The target is a Tse2 ADP-ribosyltransferase toxin domain-containing protein from Cyanobacteriota, possibly one domain of it: MKKTPVDLYRRGSANSPKMDNVRPNKDVAVYENNDELWVMETVGGESPGGISTFSKLGKGKNWWKLDANTEIPVEVELINDHSYHWLWKPRHNMPLSKYKAALTSIANSFKKVS

The starting binder is a 119-residue nanobody: EVQLVESGGGLVQPGRSLTLSCAASGFIVSDYTMGWYRQAPGKQRELVAAIKGDSTKYADSVKGRFTISRDNAKNSIYLQMNSLRPEDTALYYCARYERGSGEPSPPVWGQGTQVTVSS

Backbone model:
Amino acid sequence: MKKTPVDLYRRGSANSPKMDNVRPNKDVAVYENNDELWVMETVGGESPGGISTFSKLGKGKNWWKLDANTEIPVEVELINDHSYHWLWKPRHNMPLSKYKAALTSIANSFKKVS
Amino acid sequence: EVQLVESGGGLVQPGRSLTLSCAASGFIVSDYTMGWYRQAPGKQRELVAAIKGDSTKYADSVKGRFTISRDNAKNSIYLQMNSLRPEDTALYYCARYERGSGEPSPPVWGQGTQVTVSS
Repeated sequence: MKKTPVDLYRRGSANSPKMDNVRPNKDVAVYENNDELWVMETVGGESPGGISTFSKLGKGKNWWKLDANTEIPVEVELINDHSYHWLWKPRHNMPLSKYKAALTSIANSFKKVS
Repeated sequence: EVQLVESGGGLVQPGRSLTLSCAASGFIVSDYTMGWYRQAPGKQRELVAAIKGDSTKYADSVKGRFTISRDNAKNSIYLQMNSLRPEDTALYYCARYERGSGEPSPPVWGQGTQVTVSS
């Protein structure tokens, strides 16, 4: 089971890191399959290619921290694609709902830090 | 100035082939993830193929029929579309994905080229 290698940060709202707030063609690439939206696995190092986190804390309010050594859901791959940017990439094509559910499972491990 | 110019669309019969081209200027295509999107009227814009380096990925609906490629000397990407079906009818866009800068963003789009598959 793979685990996060560093502390990760994400700017969300006062109440959530917004890991499961996945917007088609803004956060991930999507396509239609049998009247359902699916996320497409893309190559790394790009946007929209998955939900973003950072290994540096940013400025402002509503930053959330995920401690290093946190279990990564099997549906996703965590990639350091650029500098401090860490992408939660879909590991394969899947229904958007399945990708969202995987990210919901990790969201509960974040703690608000600003 | 970043520009993406698609060409090669047209009207074709089902089962035929078509090659789309995208000429890029203002950046080097091999430095970015590039893709082809399509949008039919009333439908969500969808990614059909993406390329970075030697890696390619495809939507399930086109896998085995469509091939994305890149020509670095021409600073261009292509979409070879084989075994075309009426459901492939759409406006096809070349797209450049942005490099990770911290905020998610949509790709940079071209103007699009129309593909119509009709008997």

Residues are numbered sequentially along each chain, not by an antibody scheme. The site combines strands and loops. The nanobody framework lies along target V30, Y31 and E32, with a backbone hydrogen bond from binder L47 to V30 and a salt bridge from binder K43 to E32. CDR2 meets target Y31, E41 to V43 and N93, while CDR3 covers the target loop around E46, S47 and P48.

All structures and changes in binding are computational predictions, with none measured experimentally. Each step mutates the best design so far, called the parent, and is compared with it.

## Step 1: S105→R

Binder S105, in CDR3, hydrogen-bonds through its backbone to target S47. The calculation is indifferent to arginine here, and the parent is kept. R105 makes the same bond, which probably explains the tie, since that contact does not use the side chain.

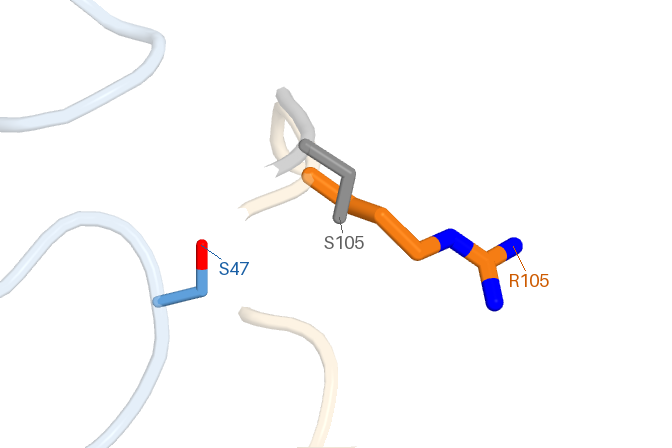
S105→R beside target S47, with the old side chain in gray, the new one in orange and target residues in blue. Here and below, any dashes link polar atoms that lie close in one sampled model; the text goes by what most predictions agree on, which may be fewer bonds.

## Step 2: P107→Y

Further along CDR3, P107 rests against target P48. Tyrosine is strongly disfavored by the calculation and is dropped. The variant has no reliable predicted pose, so its contacts are unknown, but the compact fit between the prolines may be hard to reproduce with a large aromatic ring.

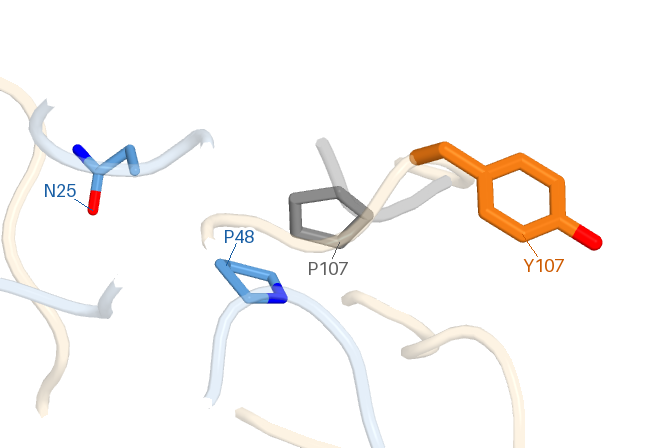
P107→Y laid onto the parent's pose, with target N25 and P48.

## Step 3: P107→M

The same proline against target P48 is exchanged for flexible, nonpolar methionine. The calculation strongly disfavors this mutation, and P107 stays. The binder cannot be placed with confidence, suggesting that hydrophobicity alone does not replace proline's shape or its restraint on the backbone.

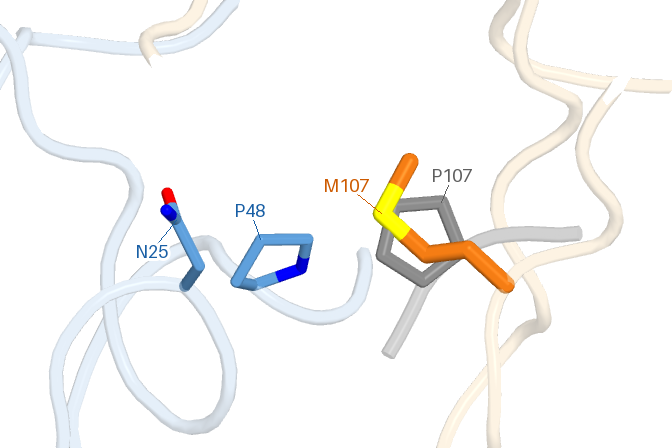
P107→M near target N25 and P48.

## Step 4: K52→Y

In CDR2, K52 lies against target V43. Its replacement by tyrosine is strongly disfavored, leaving the parent unchanged. No dependable complex emerges. A broad, rigid ring may fit poorly where a slender side chain can bend along the target loop.

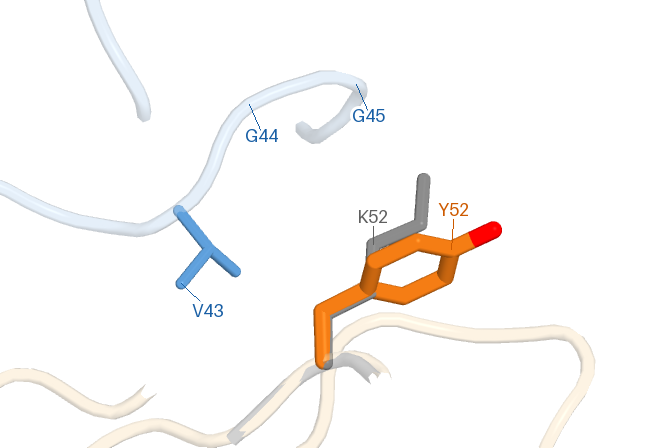
K52→Y superimposed on the parent's pose, with target V43, G44 and G45.

## Step 5: Y97→K

Y97 of CDR3 nestles among target T42, E46, S47 and P48. Lysine is heavily disfavored by the calculation and is not retained. The resulting pose is uncertain. Although a positive charge might complement target E46, the site probably depends more on the flat packing surface of an aromatic ring.

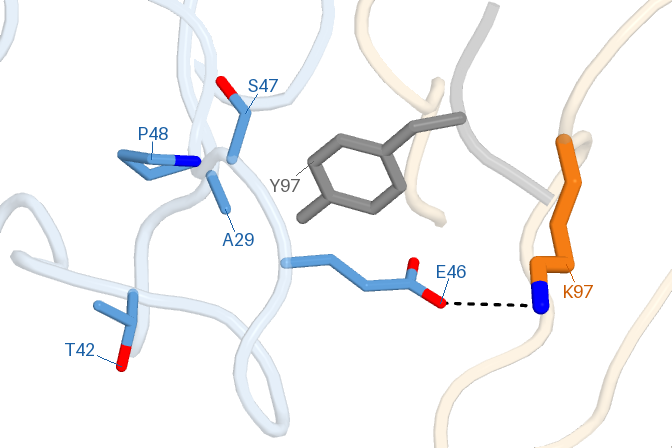
Y97→K among target A29, T42, E46, S47 and P48.

## Step 6: K57→L

K57 in CDR2 contacts target E41 and T42 and forms a salt bridge with E41. The calculation disfavors leucine, so the parent stands. There is no trustworthy pose to inspect, but leucine offers neither charge nor side-chain hydrogen bonds, a plausible drawback beside these polar residues.

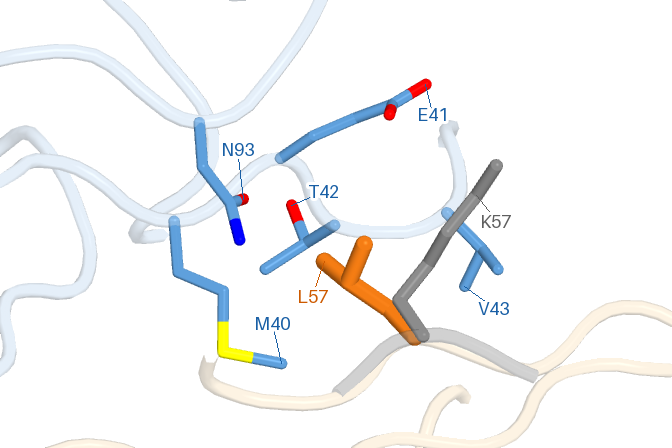
K57→L laid onto the parent's pose, with target M40, E41, T42, V43 and N93.

## Step 7: I51→M

I51, also in CDR2, only grazes target V43. Methionine is neither favored nor disfavored and is not carried forward. M51 remains just as marginal to V43, while the backbone of binder T33 gains a hydrogen bond to target E46. Position 51 seems too peripheral for this exchange to matter.

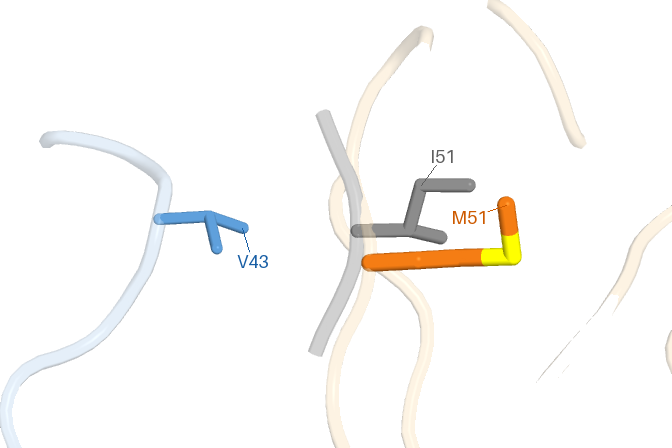
I51→M next to target V43.

## Step 8: S105→T

This mutation adds a methyl group to binder S105, whose backbone bonds to target S47. The variant comes out about level with the parent, which is kept. T105 preserves the bond, and the small branch apparently fits without contributing anything useful.

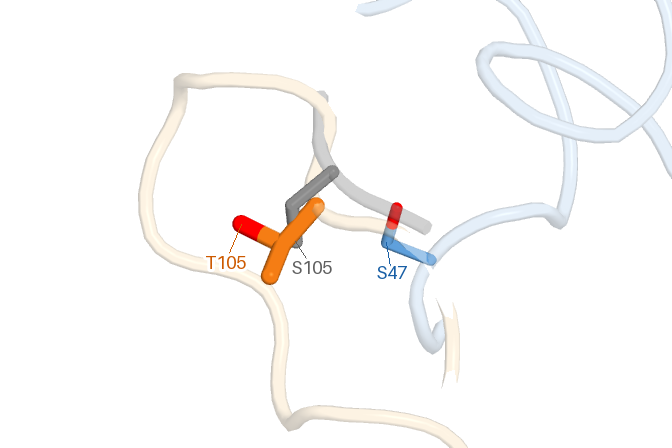
S105→T with target S47.

## Step 9: A59→F

A59 of CDR2 sits against target Y31. Phenylalanine is disfavored by the calculation, and alanine remains. The prediction does not settle on a reliable arrangement. Because binder E46 and D60 also press against Y31, there may be too little room for another ring.

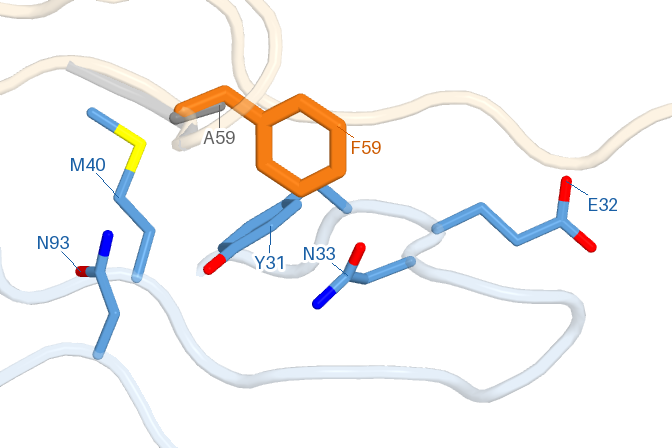
A59→F overlaid on the parent's pose, with target Y31, E32, N33, M40 and N93.

## Step 10: P107→I

Branched, nonpolar isoleucine takes the place of the CDR3 proline that contacts target P48. The mutation is strongly disfavored and discarded. Its contacts cannot be assigned reliably. Branching limits backbone motion, but apparently does not substitute for the geometry of proline's closed ring.

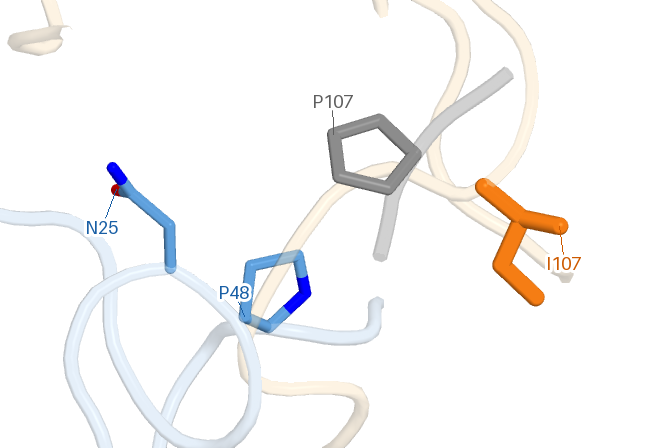
P107→I placed on the parent's pose, near target N25 and P48.

## Step 11: Y58→L

The backbone of Y58, in CDR2, hydrogen-bonds to target N93. Leucine is disfavored here, so tyrosine is kept. The variant's placement is uncertain, and the parent's backbone contact does not explain the result. The ring may help to support the local fold.

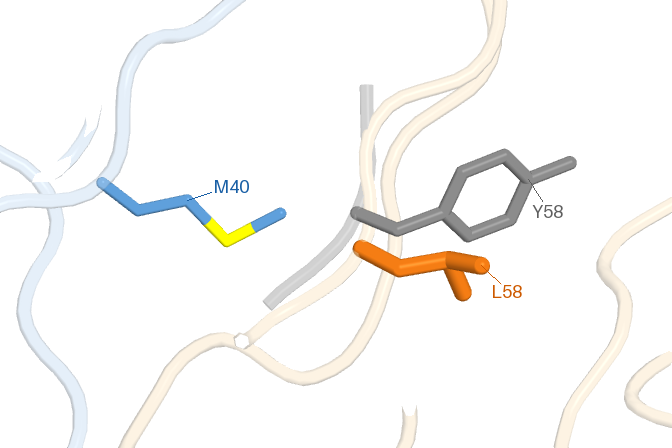
Y58→L with target M40.

## Step 12: K52→Q

Binder K52, which leans on target V43, becomes uncharged glutamine. The calculation shows no clear preference, and lysine stays. Q52 also packs against V43. Taken with the tyrosine result, this suggests that a slim, flexible shape matters more here than positive charge.

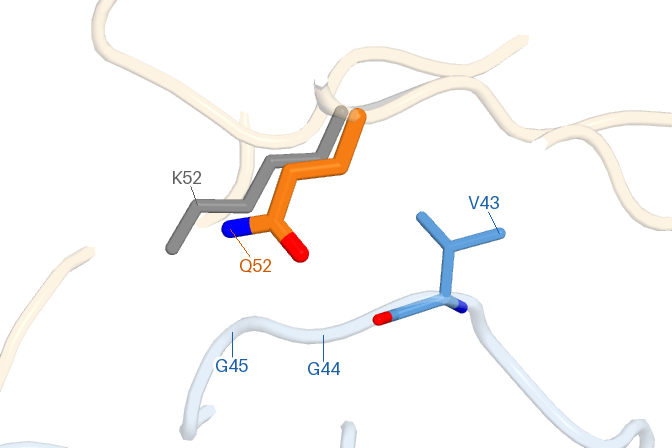
K52→Q alongside target V43, G44 and G45.

## Step 13: S105→F

Phenylalanine replaces the CDR3 serine that bonds through its backbone to target S47. This exchange is strongly disfavored by the calculation and is not adopted. No convincing pose is found. Since long but flexible arginine is tolerated, as is threonine, the difficulty may be rigid, nonpolar bulk rather than size alone.

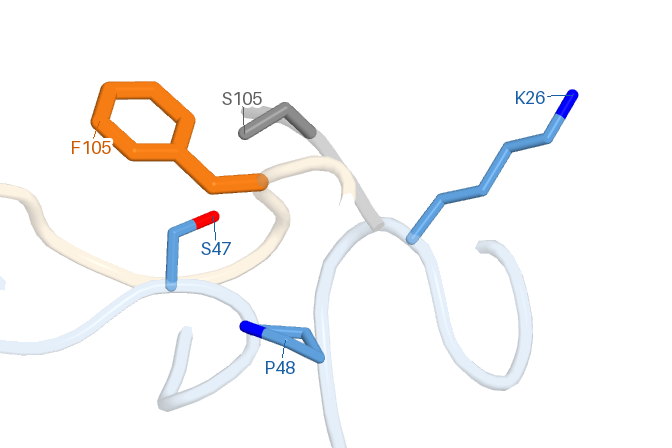
S105→F laid onto the parent's pose, with target K26, S47 and P48.

## Step 14: Y97→F

This mutation removes the hydroxyl from binder Y97, which contacts target T42, E46, S47 and P48. The calculation strongly favors it, and the variant becomes the parent. F97 packs against the same residues, and the backbone of binder S101 gains a hydrogen bond to target H85. The site probably suits an aromatic ring without a polar tip, which is costly to bury unless it finds a good partner. That reading also fits the result for lysine.

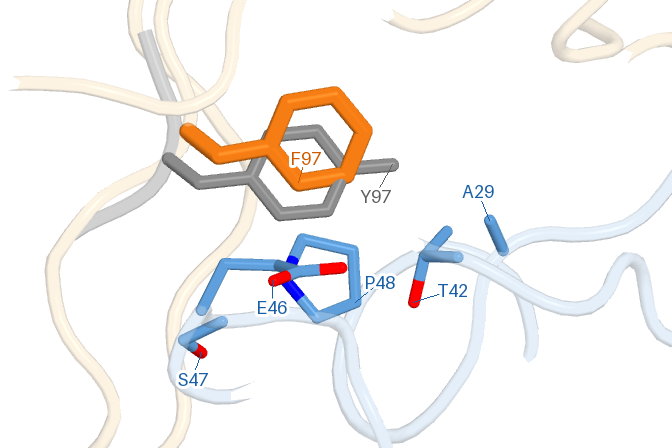
Y97→F among target A29, T42, E46, S47 and P48.

## Step 15: G102→D

In the parent carrying F97, G102 of CDR3 makes only glancing contact with target F54 and H85. Aspartate is favored by the calculation and is carried forward. D102 packs against target F54 and hydrogen-bonds to target H82. Elsewhere, binder K57 loses contact with target V43, and backbone hydrogen bonds from binder G100 to target G45 and from binder S101 to target H85 disappear. A side chain that reaches the target's strands, perhaps also making the loop less flexible, appears to outweigh these losses.

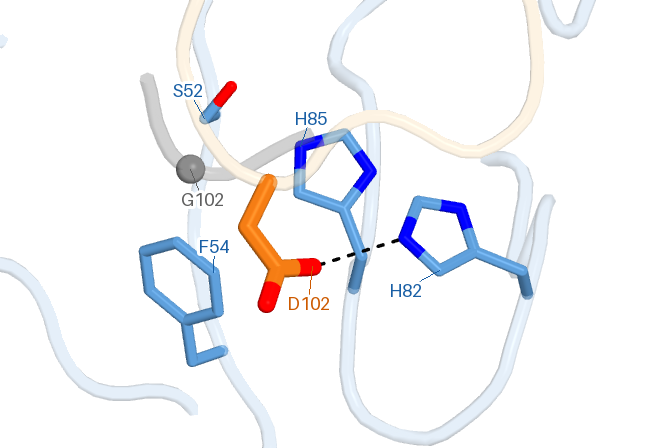
G102→D with target S52, F54, H82 and H85.

## Step 16: P107→Q

With F97 and D102 in place, binder P107 still rests on target P48 and is now changed to polar glutamine. The calculation strongly disfavors the mutation, and proline is retained. The complex is no longer confidently modelled. Aromatic, aliphatic and polar replacements all fare alike, pointing to a need for proline itself.

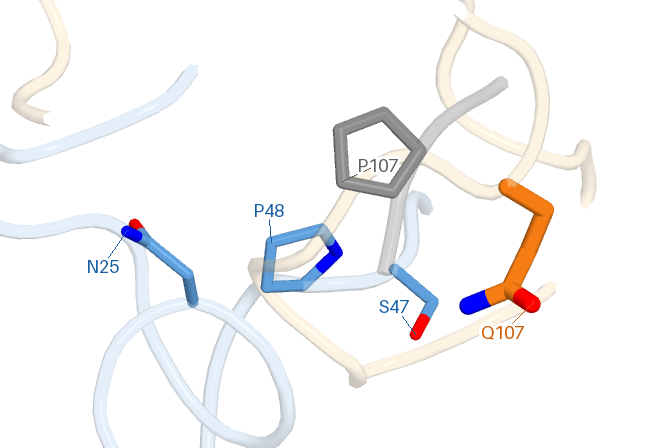
P107→Q superimposed on the parent's pose, with target N25, S47 and P48.

## Step 17: P104→D

P104 in CDR3 lies against the oppositely charged target residues K26 and D27. Aspartate is disfavored, and the parent is unchanged. D104 puts its negative charge close to that of target D27, and binder D102 loses its hydrogen bond to target H82. Repulsion, possibly combined with the loss of proline's stiffness, may shift this part of the loop.

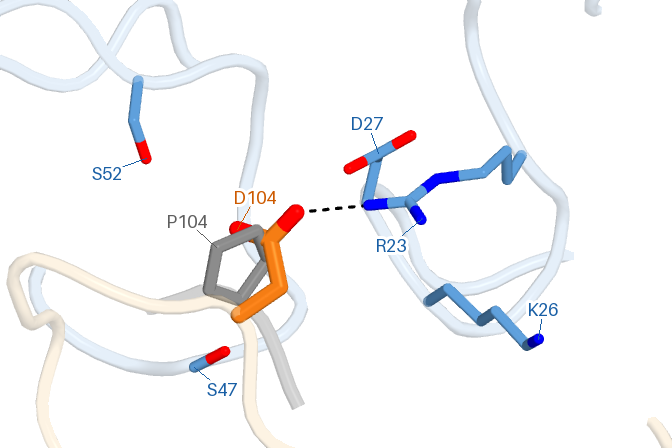
P104→D near target R23, K26, D27, S47 and S52.

## Step 18: K57→N

Binder K57 packs against target E41 and T42 and pairs with the charge of E41. The shorter, neutral asparagine is favored by the calculation and joins the parent. N57 contacts target M40 and hydrogen-bonds to target N93 and the backbone of E41. Binder D60 gives up its bond to N93 for packing and a hydrogen bond with target N33, while binder F97 gains contact with target A29. Leucine also removes the charge yet is disfavored, so the amide's hydrogen bonds are the likely advantage.

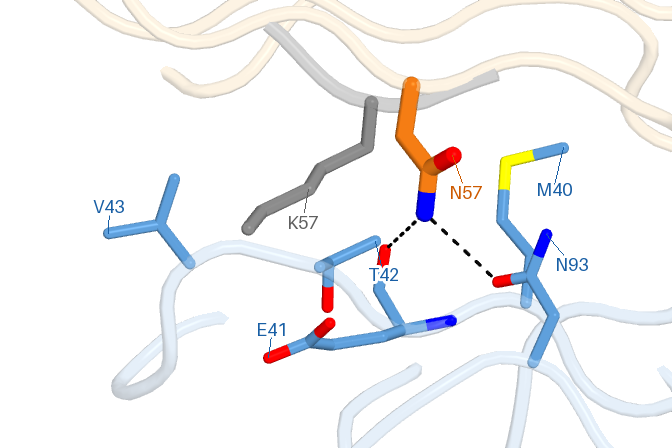
K57→N with target M40, E41, T42, V43 and N93.

## The resulting design and the target's preferences

The best design of the series is K57→N/Y97→F/G102→D, which the calculation strongly favors over the start and models with a confident interface.

Its sequence is: EVQLVESGGGLVQPGRSLTLSCAASGFIVSDYTMGWYRQAPGKQRELVAAIKGDSTNYADSVKGRFTISRDNAKNSIYLQMNSLRPEDTALYYCARFERGSDEPSPPVWGQGTQVTVSS

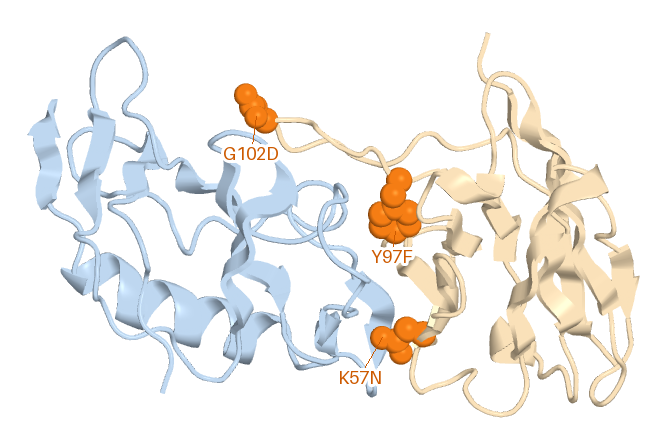
The whole final complex, with the target in pale blue, the binder in pale orange and side chains that differ from the start as orange spheres.

The predictions favor a binder that joins a framework contact along the target's V30 to E32 strand with closely fitted CDR2 and CDR3 loops. Binder residues K43 to L47 and D60 supply the framework contact, although no mutation tests them.

In CDR3, the largest gain in predicted binding comes from phenylalanine at 97, a nonpolar ring against target T42 and E46 to P48. Aspartate is preferred to glycine at 102, where it reaches target F54 and H82. Proline is favored at 107, against target P48, over every replacement tried, and at 104 over an acidic residue beside target D27. Position 105 bonds through its backbone and accepts serine, threonine or arginine.

In CDR2, the predictions favor asparagine at 57, bonding to target N93 and the E41 backbone, together with tyrosine at 58 and a small alanine at 59 against target Y31. A slender lysine or glutamine serves at 52 beside target V43. They argue against aromatic bulk at binder positions 52, 59 and 105, leucine at 57 or 58, lysine at 97, aspartate at 104 and the loss of proline at 107.